The target is a DUF4440 domain-containing protein from Gammaproteobacteria. Its site spans helices, strands and loops, mixing aromatic and aliphatic side chains with polar and charged ones.

Target sequence: MHSYNTRQNPDVVTRLLHPSFREVGRSGNRFDYEETLASLKGEANSAGLIHSQDYECIELEPYTQLLLYKSAWVDESCVISTFTQCSSIWVFTGQSWQMQYHQGTPCASFEFVSAVVG

The starting binder, an antibody Fv: VH: EVQLVESGAEVKKPGSSVKVSCMASGGSISKNAFSWVRQAPGQGLEWMGGIFLRIGRINYAQKFQGRVTITADASTSTVYMELSSLRSEDTAVYYCARIDYIMLPFFQLYFLDVWGQGTTVTVSS VL: QSALTQPASLSGSPGQSITISCSGSSSDIGGFFSVSWYQQHPGKAPKLIIYDVSKRPSGVSDRLSGSKSGTTASLTISGLQAEDEADYYCSSSAFNINFVFGGGTKLTVL

Co-folded model of the target and the binder:
């Protein structure tokens, strides 16, 4: 099954992305909710997946969490690129948790590591 | 359509090891990810670990760390799970399952979409 | 044993609706965790019936629906039929690829 066979799922994006969403991307450019949705449709033609690791969750308030992690892009040929230090703010809206903010900062490459998960 | 075919039933003594194989049909597995899940008699499903061949990453459930080894051979489209230091509590059906995902902004959501038929491993003295 | 709690058994009559619950801590099934459901008939491997809380794979009846509120996910089967008699397992997963399963629910159709 191909990695992007489910990317045309607006219900899932609406479930997880806050309507007031904002992003500062790797380029330093800002994007809002509608621009992010449009970007996903463009990514429908790219084959690959996002690898992420080294998660740290910081409770800012009972209904607001800051999530820190590292990410990289892995293409169809298993080439790894786009190493990023990431942060996101998740808020509880009374019914669900939604991502209200995401920021990606270019960083040096890092090794993909096996994890003990538990 | 991908199918997962596992190796046959095994009867093992306590203290030994077992290695179960899972062959994927339908081409190369180098871009895929697979989990191992077991089910003891009359009990529920228990995740043991998974291998992400595209990125060369293996994750193990903490309960099995140090006893389970997951490997793959892309040339034969086969994933393996080896469980060492077997005990009677390891008597179970061992399933392999393919990990599939939904691509979202900044991450993926994962699930197990294709399952092997299961391998019965019996550990008895 | 199971980090996710499901009722051990439920029963219903043909034509009725039944709902199977799946609950856990916020660290196991919290707000951004993906939830999937698996159906297992006796002697068979599990089969994916719901992914990402509410999505159905191709070939799964629209009588099956899923939802989640807080740390509780639910599977609803409407228009209950004999073939729905099976064991049902919920599972959660987050960004760290770690699948946590419920203890399972045996559904009997009377």
């Amino acid at each position: 099954m191909h990695s992007y066979n489910t990317r045309q799922n607006p219900d899932v994006v609406t479930r997880l992305l806050h309507p007031s969403f904002r992003e500062v991307g790797r380029s330093g450019n800002r994007f809002d909710y509608e621009e992010t949705l449009a970007s996903l449709k463009g990514e429908a033609n790219s084959a690959g997946l996002i690898h992420s690791q080294d998660y740290e969750c910081i409770e800012l308030e009972p209904y607001t969490q800051l999530l820190l992690y590292k990410s990289a892009w892995v293409d169809e040929s298993c080439v790894i690129s786009t190493f990023t230090q990431c942060s996101s703010i998740w808020v509880f809206t009374g019914q669900s948790w939604q991502m209200q903010y995401h920021q990606g900062t270019p960083c040096a490459s890092f090794e993909f590591v096996s994890a003990v998960v538990g | 359509e991908v199918q997962l075919v596992e190796s046959g039933a095994e009867v093992k003594k306590p203290g030994s090891s077992v290695k179960v194989s899972c062959m994927a049909s339908g081409g190369s597995i180098s871009k895929n990810a697979f989990s191992w899940v077991r089910q003891a008699p009359g009990q529920g499903l228990e995740w043991m670990g998974g291998i992400f061949l595209r990125i060369g990453r293996i994750n193990y459930a903490q309960k099995f760390q140090g006893r389970v080894t997951i490997t793959a051979d892309a040339s034969t489209s086969t994933v393996y799970m080896e469980l060492s230091s077997l005990r009677s509590e390891d008597t179970a059906v061992y399933y392999c399952a393919r990990i599939d995902y939904i691509m979202l902004p900044f991450f993926q959501l994962y699930f197990l979409d294709v399952w092997g038929q299961g391998t019965t491993v019996t550990v008895s003295s | 044993q199971s980090a996710l709690t499901q009722p051990a058994s439920l029963s219903g009559s043909p034509g009725q609706s039944i709902t199977i619950s799946c609950s856990g801590s916020s660290s196991d099934i919290g707000g951004f965790f993906s939830v999937s459901w698996y159906q297992q008939h006796p002697g068979k491997a599990p089969k994916l019936i719901i992914y990402d809380v509410s999505k159905r794979p191709s070939g799964v009846s629209d009588r099956l629906s899923g939802s989640k509120s807080g740390t509780t996910a639910s599977l609803t089967i409407s228009g209950l039929q004999a073939e729905d008699e099976a064991d049902y397992y919920c599972s959660s997963s987050a960004f760290n690829i770690n699948f946590v399963f419920g203890g399972g629910t045996k559904l009997t159709v009377l």

Residues are numbered sequentially along each chain. All structures and effects on binding described here are inferred by computation, not measured. Each step mutates the current lead, meaning the best design so far.

## Step 1: CDR-H3

Heavy-chain Asp100Asn leaves predicted binding about unchanged. The aspartate only grazes target Asn5, whereas the neutral amide rests against target Tyr4, as do heavy-chain Phe111 and light-chain Tyr51. These additions bring no clear benefit, and the starting design remains the current lead.

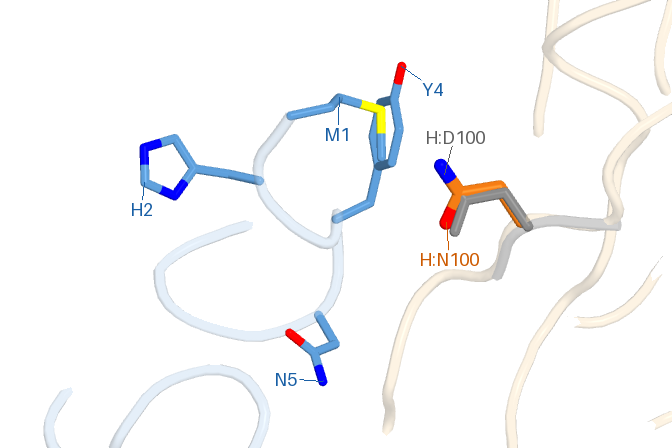
Heavy-chain Asp100Asn, with the old side chain gray, the new one orange, and target Met1, His2, Tyr4 and Asn5 blue. Each close-up shows one of several predicted models, with close polar atoms joined by dashes; a bond that most other predictions lack is treated as absent in the text.

## Step 2: Across the light chain

Light-chain Gly31Val/Tyr51Met/Phe95Asn underperforms in silico and is dropped. Light-chain Phe95 lies against target Tyr55, Leu67 and Trp90; asparagine hydrogen-bonds to target Ser52 and Tyr55 but gives up the other two. The new valine reaches target Trp90 and Trp97, while position 51 has no stable contact either way. Lost hydrophobic packing is a plausible cause, though no mutation is isolated.

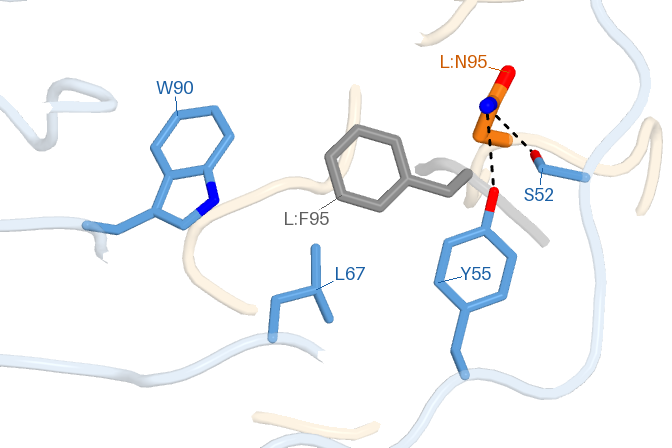
Light-chain Phe95Asn with target Ser52, Tyr55, Leu67 and Trp90.

## Step 3: CDR-L2 and CDR-L3

Light-chain Asp52Leu/Phe95Trp is a poorer predicted binder and is set aside. Leucine forfeits the aspartate's salt bridge to target Arg15 and most of its contact with Val12. Tryptophan keeps only target Tyr55 of the phenylalanine's partners, suggesting that a larger ring fits this patch less well. Either loss could matter.

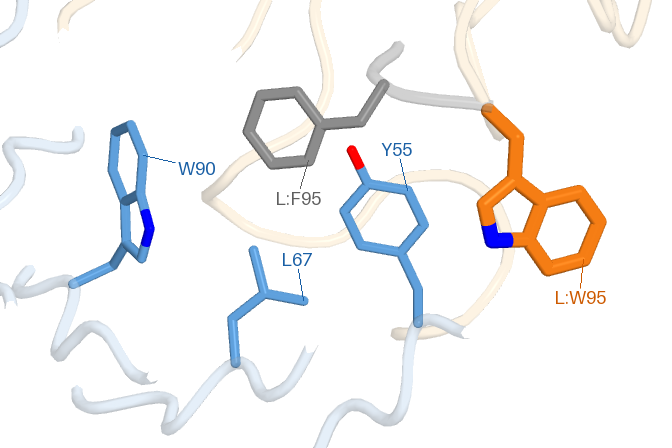
Light-chain Phe95Trp with target Tyr55, Leu67 and Trp90.

## Step 4: CDR-H3 and the light chain

Heavy-chain Leu104Arg with light-chain Phe33Arg/Tyr51Gly underperforms badly in silico and is discarded. In the current lead, the leucine covers target Val12 and Val13, the phenylalanine skims target Arg15, and the tyrosine has no lasting contact. The mutant cannot be placed reliably, so it is only a conjecture that positive charge suits neither the valines nor the target's arginine.

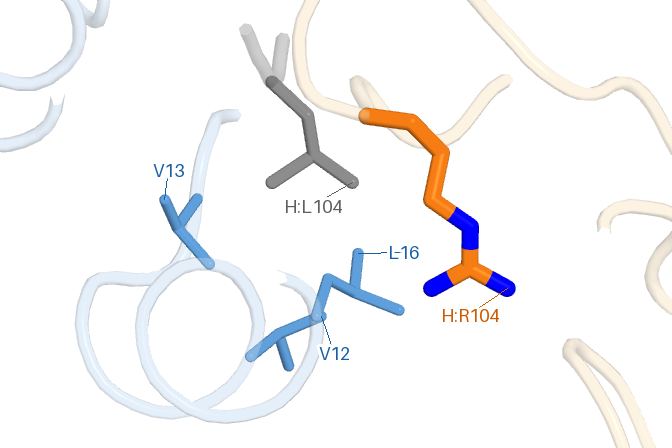
Heavy-chain Leu104Arg with target Val12, Val13 and Leu16.

## Step 5: CDR-L3

Light-chain Asn98Tyr ties with the current lead in silico and is not kept. Both side chains lean on target Val117, and the ring finds no additional partner.

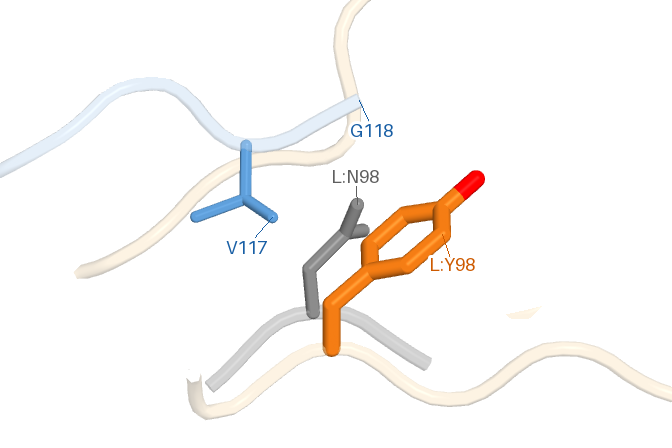
Light-chain Asn98Tyr with target Val117 and Gly118.

## Step 6: CDR-L1 and CDR-L3

With light-chain Phe33Ile/Asn96Ser, the Fv is a poorer predicted binder, so neither mutation stays. The phenylalanine's faint contact with target Arg15 disappears, as does the asparagine's packing against target Tyr55. Serine may be too short to reach that ring.

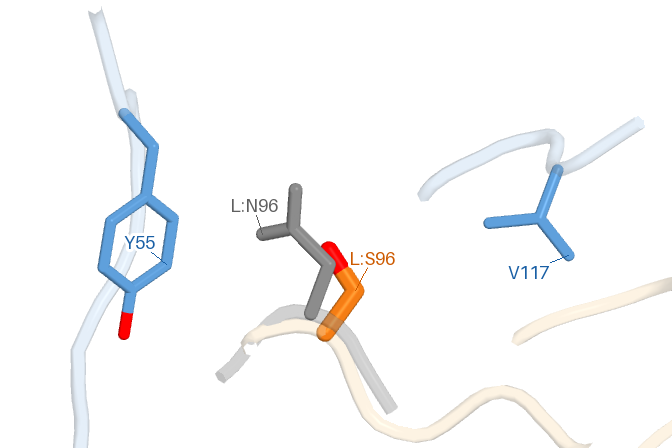
Light-chain Asn96Ser with target Tyr55 and Val117.

## Step 7: CDR-H2 and CDR-L3

Heavy-chain Arg54Gln with light-chain Ile97Arg makes little difference to predicted binding and is not adopted. Glutamine retains contact with target Leu49 and hydrogen-bonds to the target backbone at Ala47 and Asp75. The new arginine trades a glancing contact with target Val117 for a hydrogen bond to His51. Such bonds may merely repay the cost of displacing water.

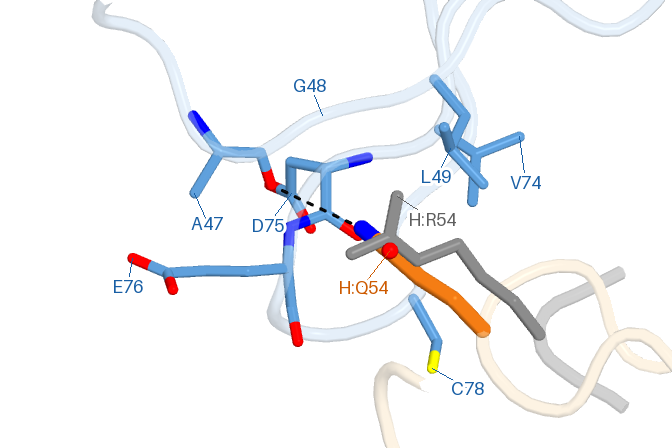
Heavy-chain Arg54Gln with target Ala47, Leu49 and Asp75.

## Step 8: CDR-L1

Light-chain Ile29Pro is a better predicted binder and becomes the current lead. Isoleucine has no stable partner, but proline nestles against target Gln65 and Trp97. Nearby, light-chain Ser26 gains target Phe92 while light-chain Phe32 leaves target Trp90. Proline restricts the backbone and may settle the loop against this patch.

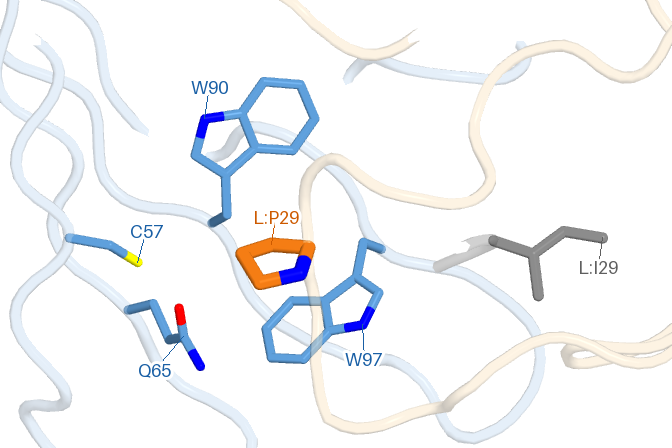
Light-chain Ile29Pro with target Cys57, Gln65 and Trp97, the old binder overlaid on the new pose.

## Step 9: CDR-H2, CDR-H3 and CDR-L3

Heavy-chain Leu53Pro/Phe106Trp with light-chain Asn96Glu outperforms the current lead in silico and replaces it. Tryptophan keeps the phenylalanine's contacts with target Phe21, Met99 and His102 and adds Val13, Leu17 and Thr36. It now hydrogen-bonds to target Glu23, and through its backbone to target Tyr69. A broad ring with an NH donor seems suited to this partly polar pocket, although the credit cannot be separated. Heavy-chain position 53 still lacks a steady contact, and the glutamate keeps target Tyr55 but loses Val117.

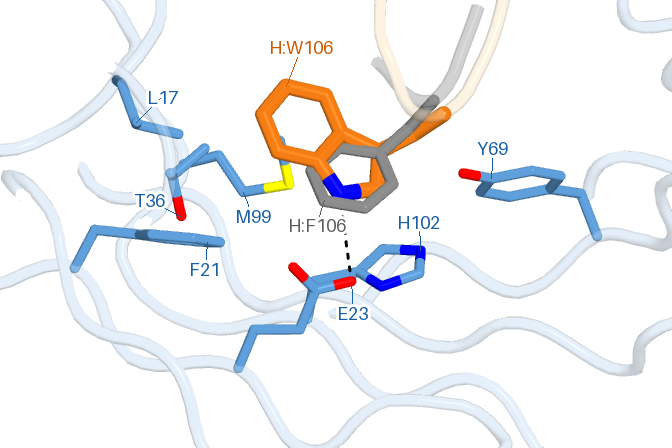
Heavy-chain Phe106Trp with target Leu17, Phe21, Glu23 and Tyr69.

## Step 10: CDR-L1

Predicted binding holds level with light-chain Pro29Trp, so proline stays. Both residues touch target Cys57, Gln65 and Trp97, and tryptophan adds target Trp90. Meanwhile heavy-chain Trp106 loses target Val13 and Tyr69, possibly offsetting the gain. Reaching this patch may matter more than proline's rigidity.

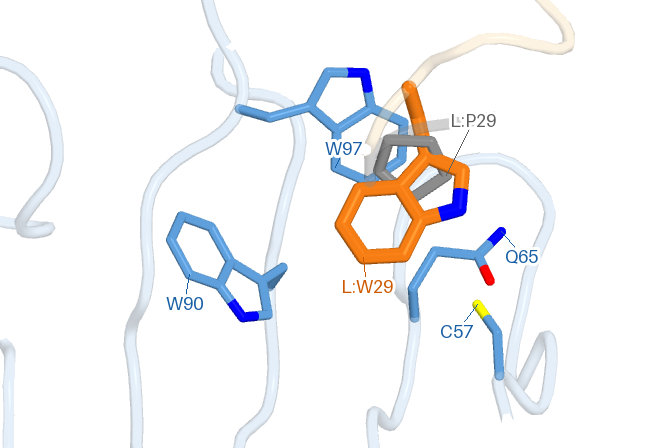
Light-chain Pro29Trp with target Cys57, Gln65, Trp90 and Trp97.

## Step 11: CDR-L3

Light-chain Asn98Leu is a comparable predicted binder and is not retained. Like asparagine and tyrosine, leucine sits against target Val117, suggesting that this contact tolerates varied chemistry.

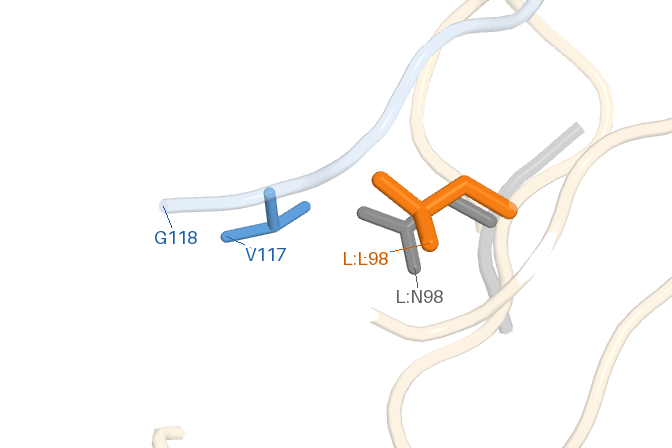
Light-chain Asn98Leu with target Val117 and Gly118.

## Step 12: CDR-H2

Heavy-chain Arg57Ile roughly matches the current lead in silico, and arginine remains. Isoleucine keeps target His51 and exchanges hydrogen bonds to target Gln53 and the Val113 backbone for packing against Phe112 and Val113. Nonpolar contact apparently compensates for the lost bonds.

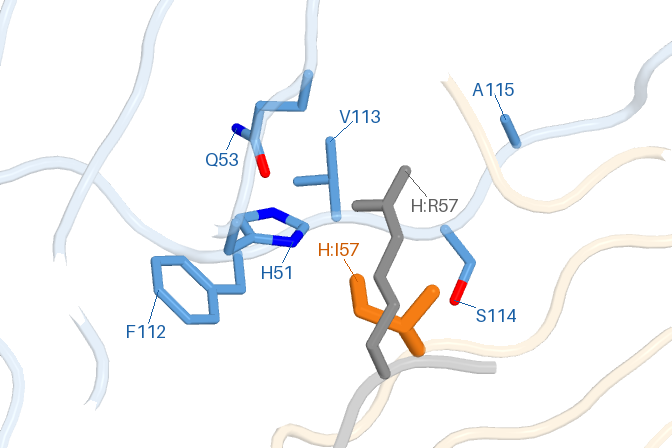
Heavy-chain Arg57Ile with target His51, Gln53, Phe112 and Val113.

## Step 13: CDR-H3 and CDR-L1

Heavy-chain Trp106Tyr with light-chain Pro29Ile is a far poorer predicted binder and is rejected. Tyrosine preserves the hydrogen bonds to target Glu23 and Tyr69 but misses Val13, Leu17 and Thr36. The restored isoleucine lets go of target Cys57, Gln65 and Trp97. Step 8 suggests that the reversion contributes, and a less completely filled pocket may add to the cost.

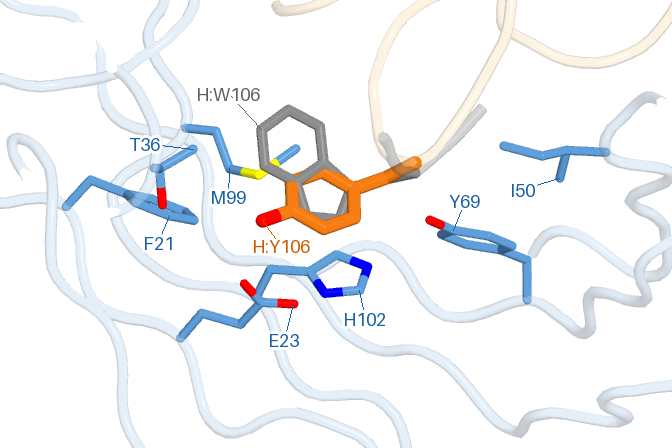
Heavy-chain Trp106Tyr with target Phe21, Glu23, Thr36 and Tyr69.

## Step 14: CDR-H2 and CDR-H3

Heavy-chain Ile58Val/Met103Gln outperforms in silico and is carried forward. Valine keeps the backbone pairing with target Ala115. Glutamine, like methionine, lies along target Leu49 and Ile50; it loses target Trp73 but hydrogen-bonds to the target backbone at Gly48 and Ile50, while heavy-chain Gln108 gives up its own bond to that isoleucine. Satisfying exposed backbone may explain the gain, though neither mutation is tested alone.

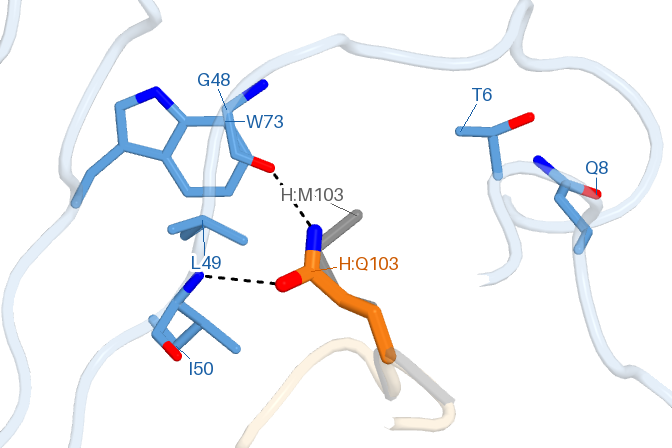
Heavy-chain Met103Gln with target Gly48, Leu49, Ile50 and Trp73.

## Step 15: CDR-H3

Heavy-chain Pro105Ile yields a poorer predicted binder, so proline is retained. Both residues contact target Leu40, but neighbouring heavy-chain Trp106 loses its backbone hydrogen bond to target Tyr69. Proline may hold the loop in a shape that seats the tryptophan.

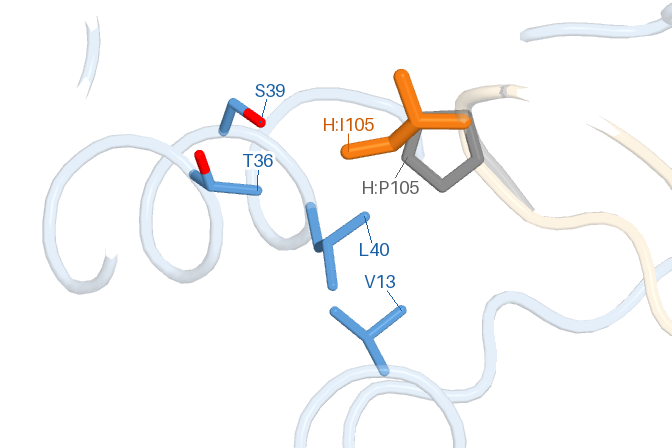
Heavy-chain Pro105Ile with target Val13, Thr36, Ser39 and Leu40.

## Step 16: CDR-H2 and CDR-H3

Heavy-chain Arg57Val/Gln103Asp underperforms in silico and is dropped. Valine only brushes target His51 and Phe112, losing the arginine's hydrogen bonds to target Gln53 and the Phe112 backbone. Aspartate leaves target Gly48, Leu49 and Ile50 and just reaches Arg7. Shorter than glutamine and lacking its side-chain donor, it seems ill suited there, but both mutations may contribute.

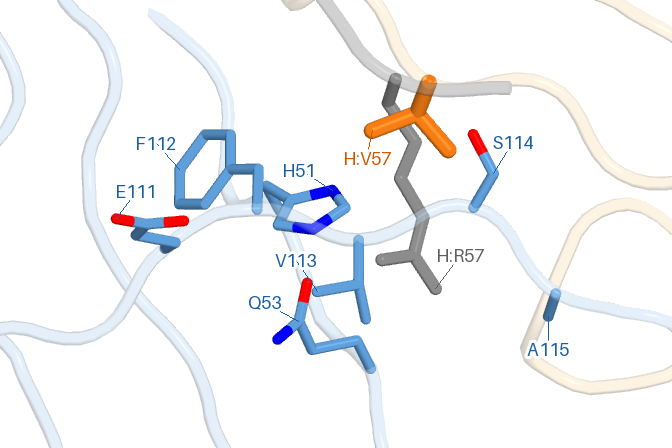
Heavy-chain Arg57Val with target His51, Gln53, Phe112 and Val113.

## Step 17: CDR-H1 and CDR-L1

Heavy-chain Ala33Val with light-chain Phe33Leu is about neutral for predicted binding, and the current lead stands. Neither original residue engages the target steadily, nor does the valine. Leucine meets target Leu16 and Trp90, and its backbone hydrogen-bonds to target Arg15. Heavy-chain Tyr101 loses target Tyr4, perhaps cancelling the benefit.

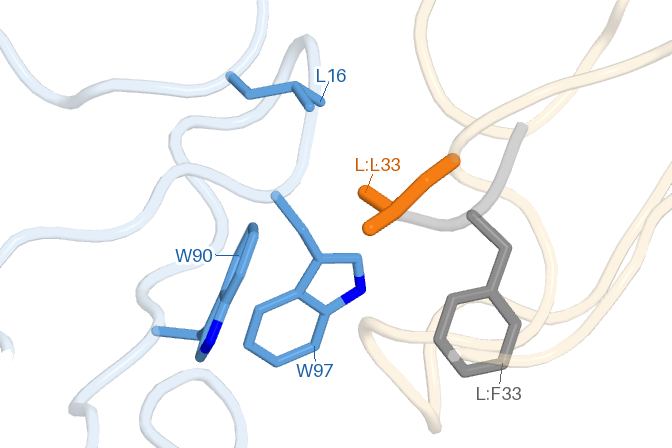
Light-chain Phe33Leu with target Leu16, Trp90 and Trp97.

## The resulting design

The best design comes from step 14 and is a far better predicted binder than the start. It carries heavy-chain Leu53Pro/Ile58Val/Met103Gln/Phe106Trp and light-chain Ile29Pro/Asn96Glu, and its interface is modelled with confidence.

Final sequence: VH: EVQLVESGAEVKKPGSSVKVSCMASGGSISKNAFSWVRQAPGQGLEWMGGIFPRIGRVNYAQKFQGRVTITADASTSTVYMELSSLRSEDTAVYYCARIDYIQLPWFQLYFLDVWGQGTTVTVSS VL: QSALTQPASLSGSPGQSITISCSGSSSDPGGFFSVSWYQQHPGKAPKLIIYDVSKRPSGVSDRLSGSKSGTTASLTISGLQAEDEADYYCSSSAFEINFVFGGGTKLTVL

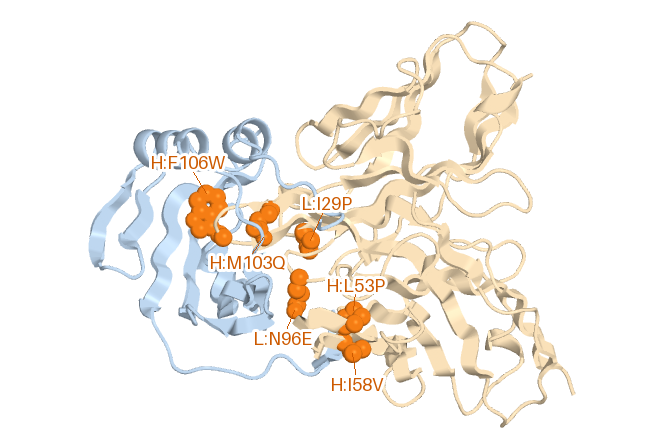
The final complex, with the target pale blue, the binder pale orange and side chains changed from the start as orange spheres.

## What the target wants

In the heavy chain, the predictions favor a large aromatic donor, tryptophan, at 106 by target Phe21 and Glu23, proline at 105, and a neutral amide at 103 facing target backbone. The choices at 103 and 106 rest on combined mutations. Position 57 accepts arginine or isoleucine, while 58 and 60 pair through their backbones with the target's C-terminal strand.

In the light chain, they favor proline or tryptophan over isoleucine at 29, although proline's direct contacts do not persist in the final model. Combined mutations also support phenylalanine at 95, a residue reaching target Tyr55 at 96, and aspartate at 52 opposite target Arg15. Position 98 is permissive.

The predictions disfavor isoleucine at heavy-chain 105 and, less certainly, arginine at heavy-chain 104, aspartate at heavy-chain 103, and trading the hydrophobic packing of light-chain Phe95 for hydrogen bonds.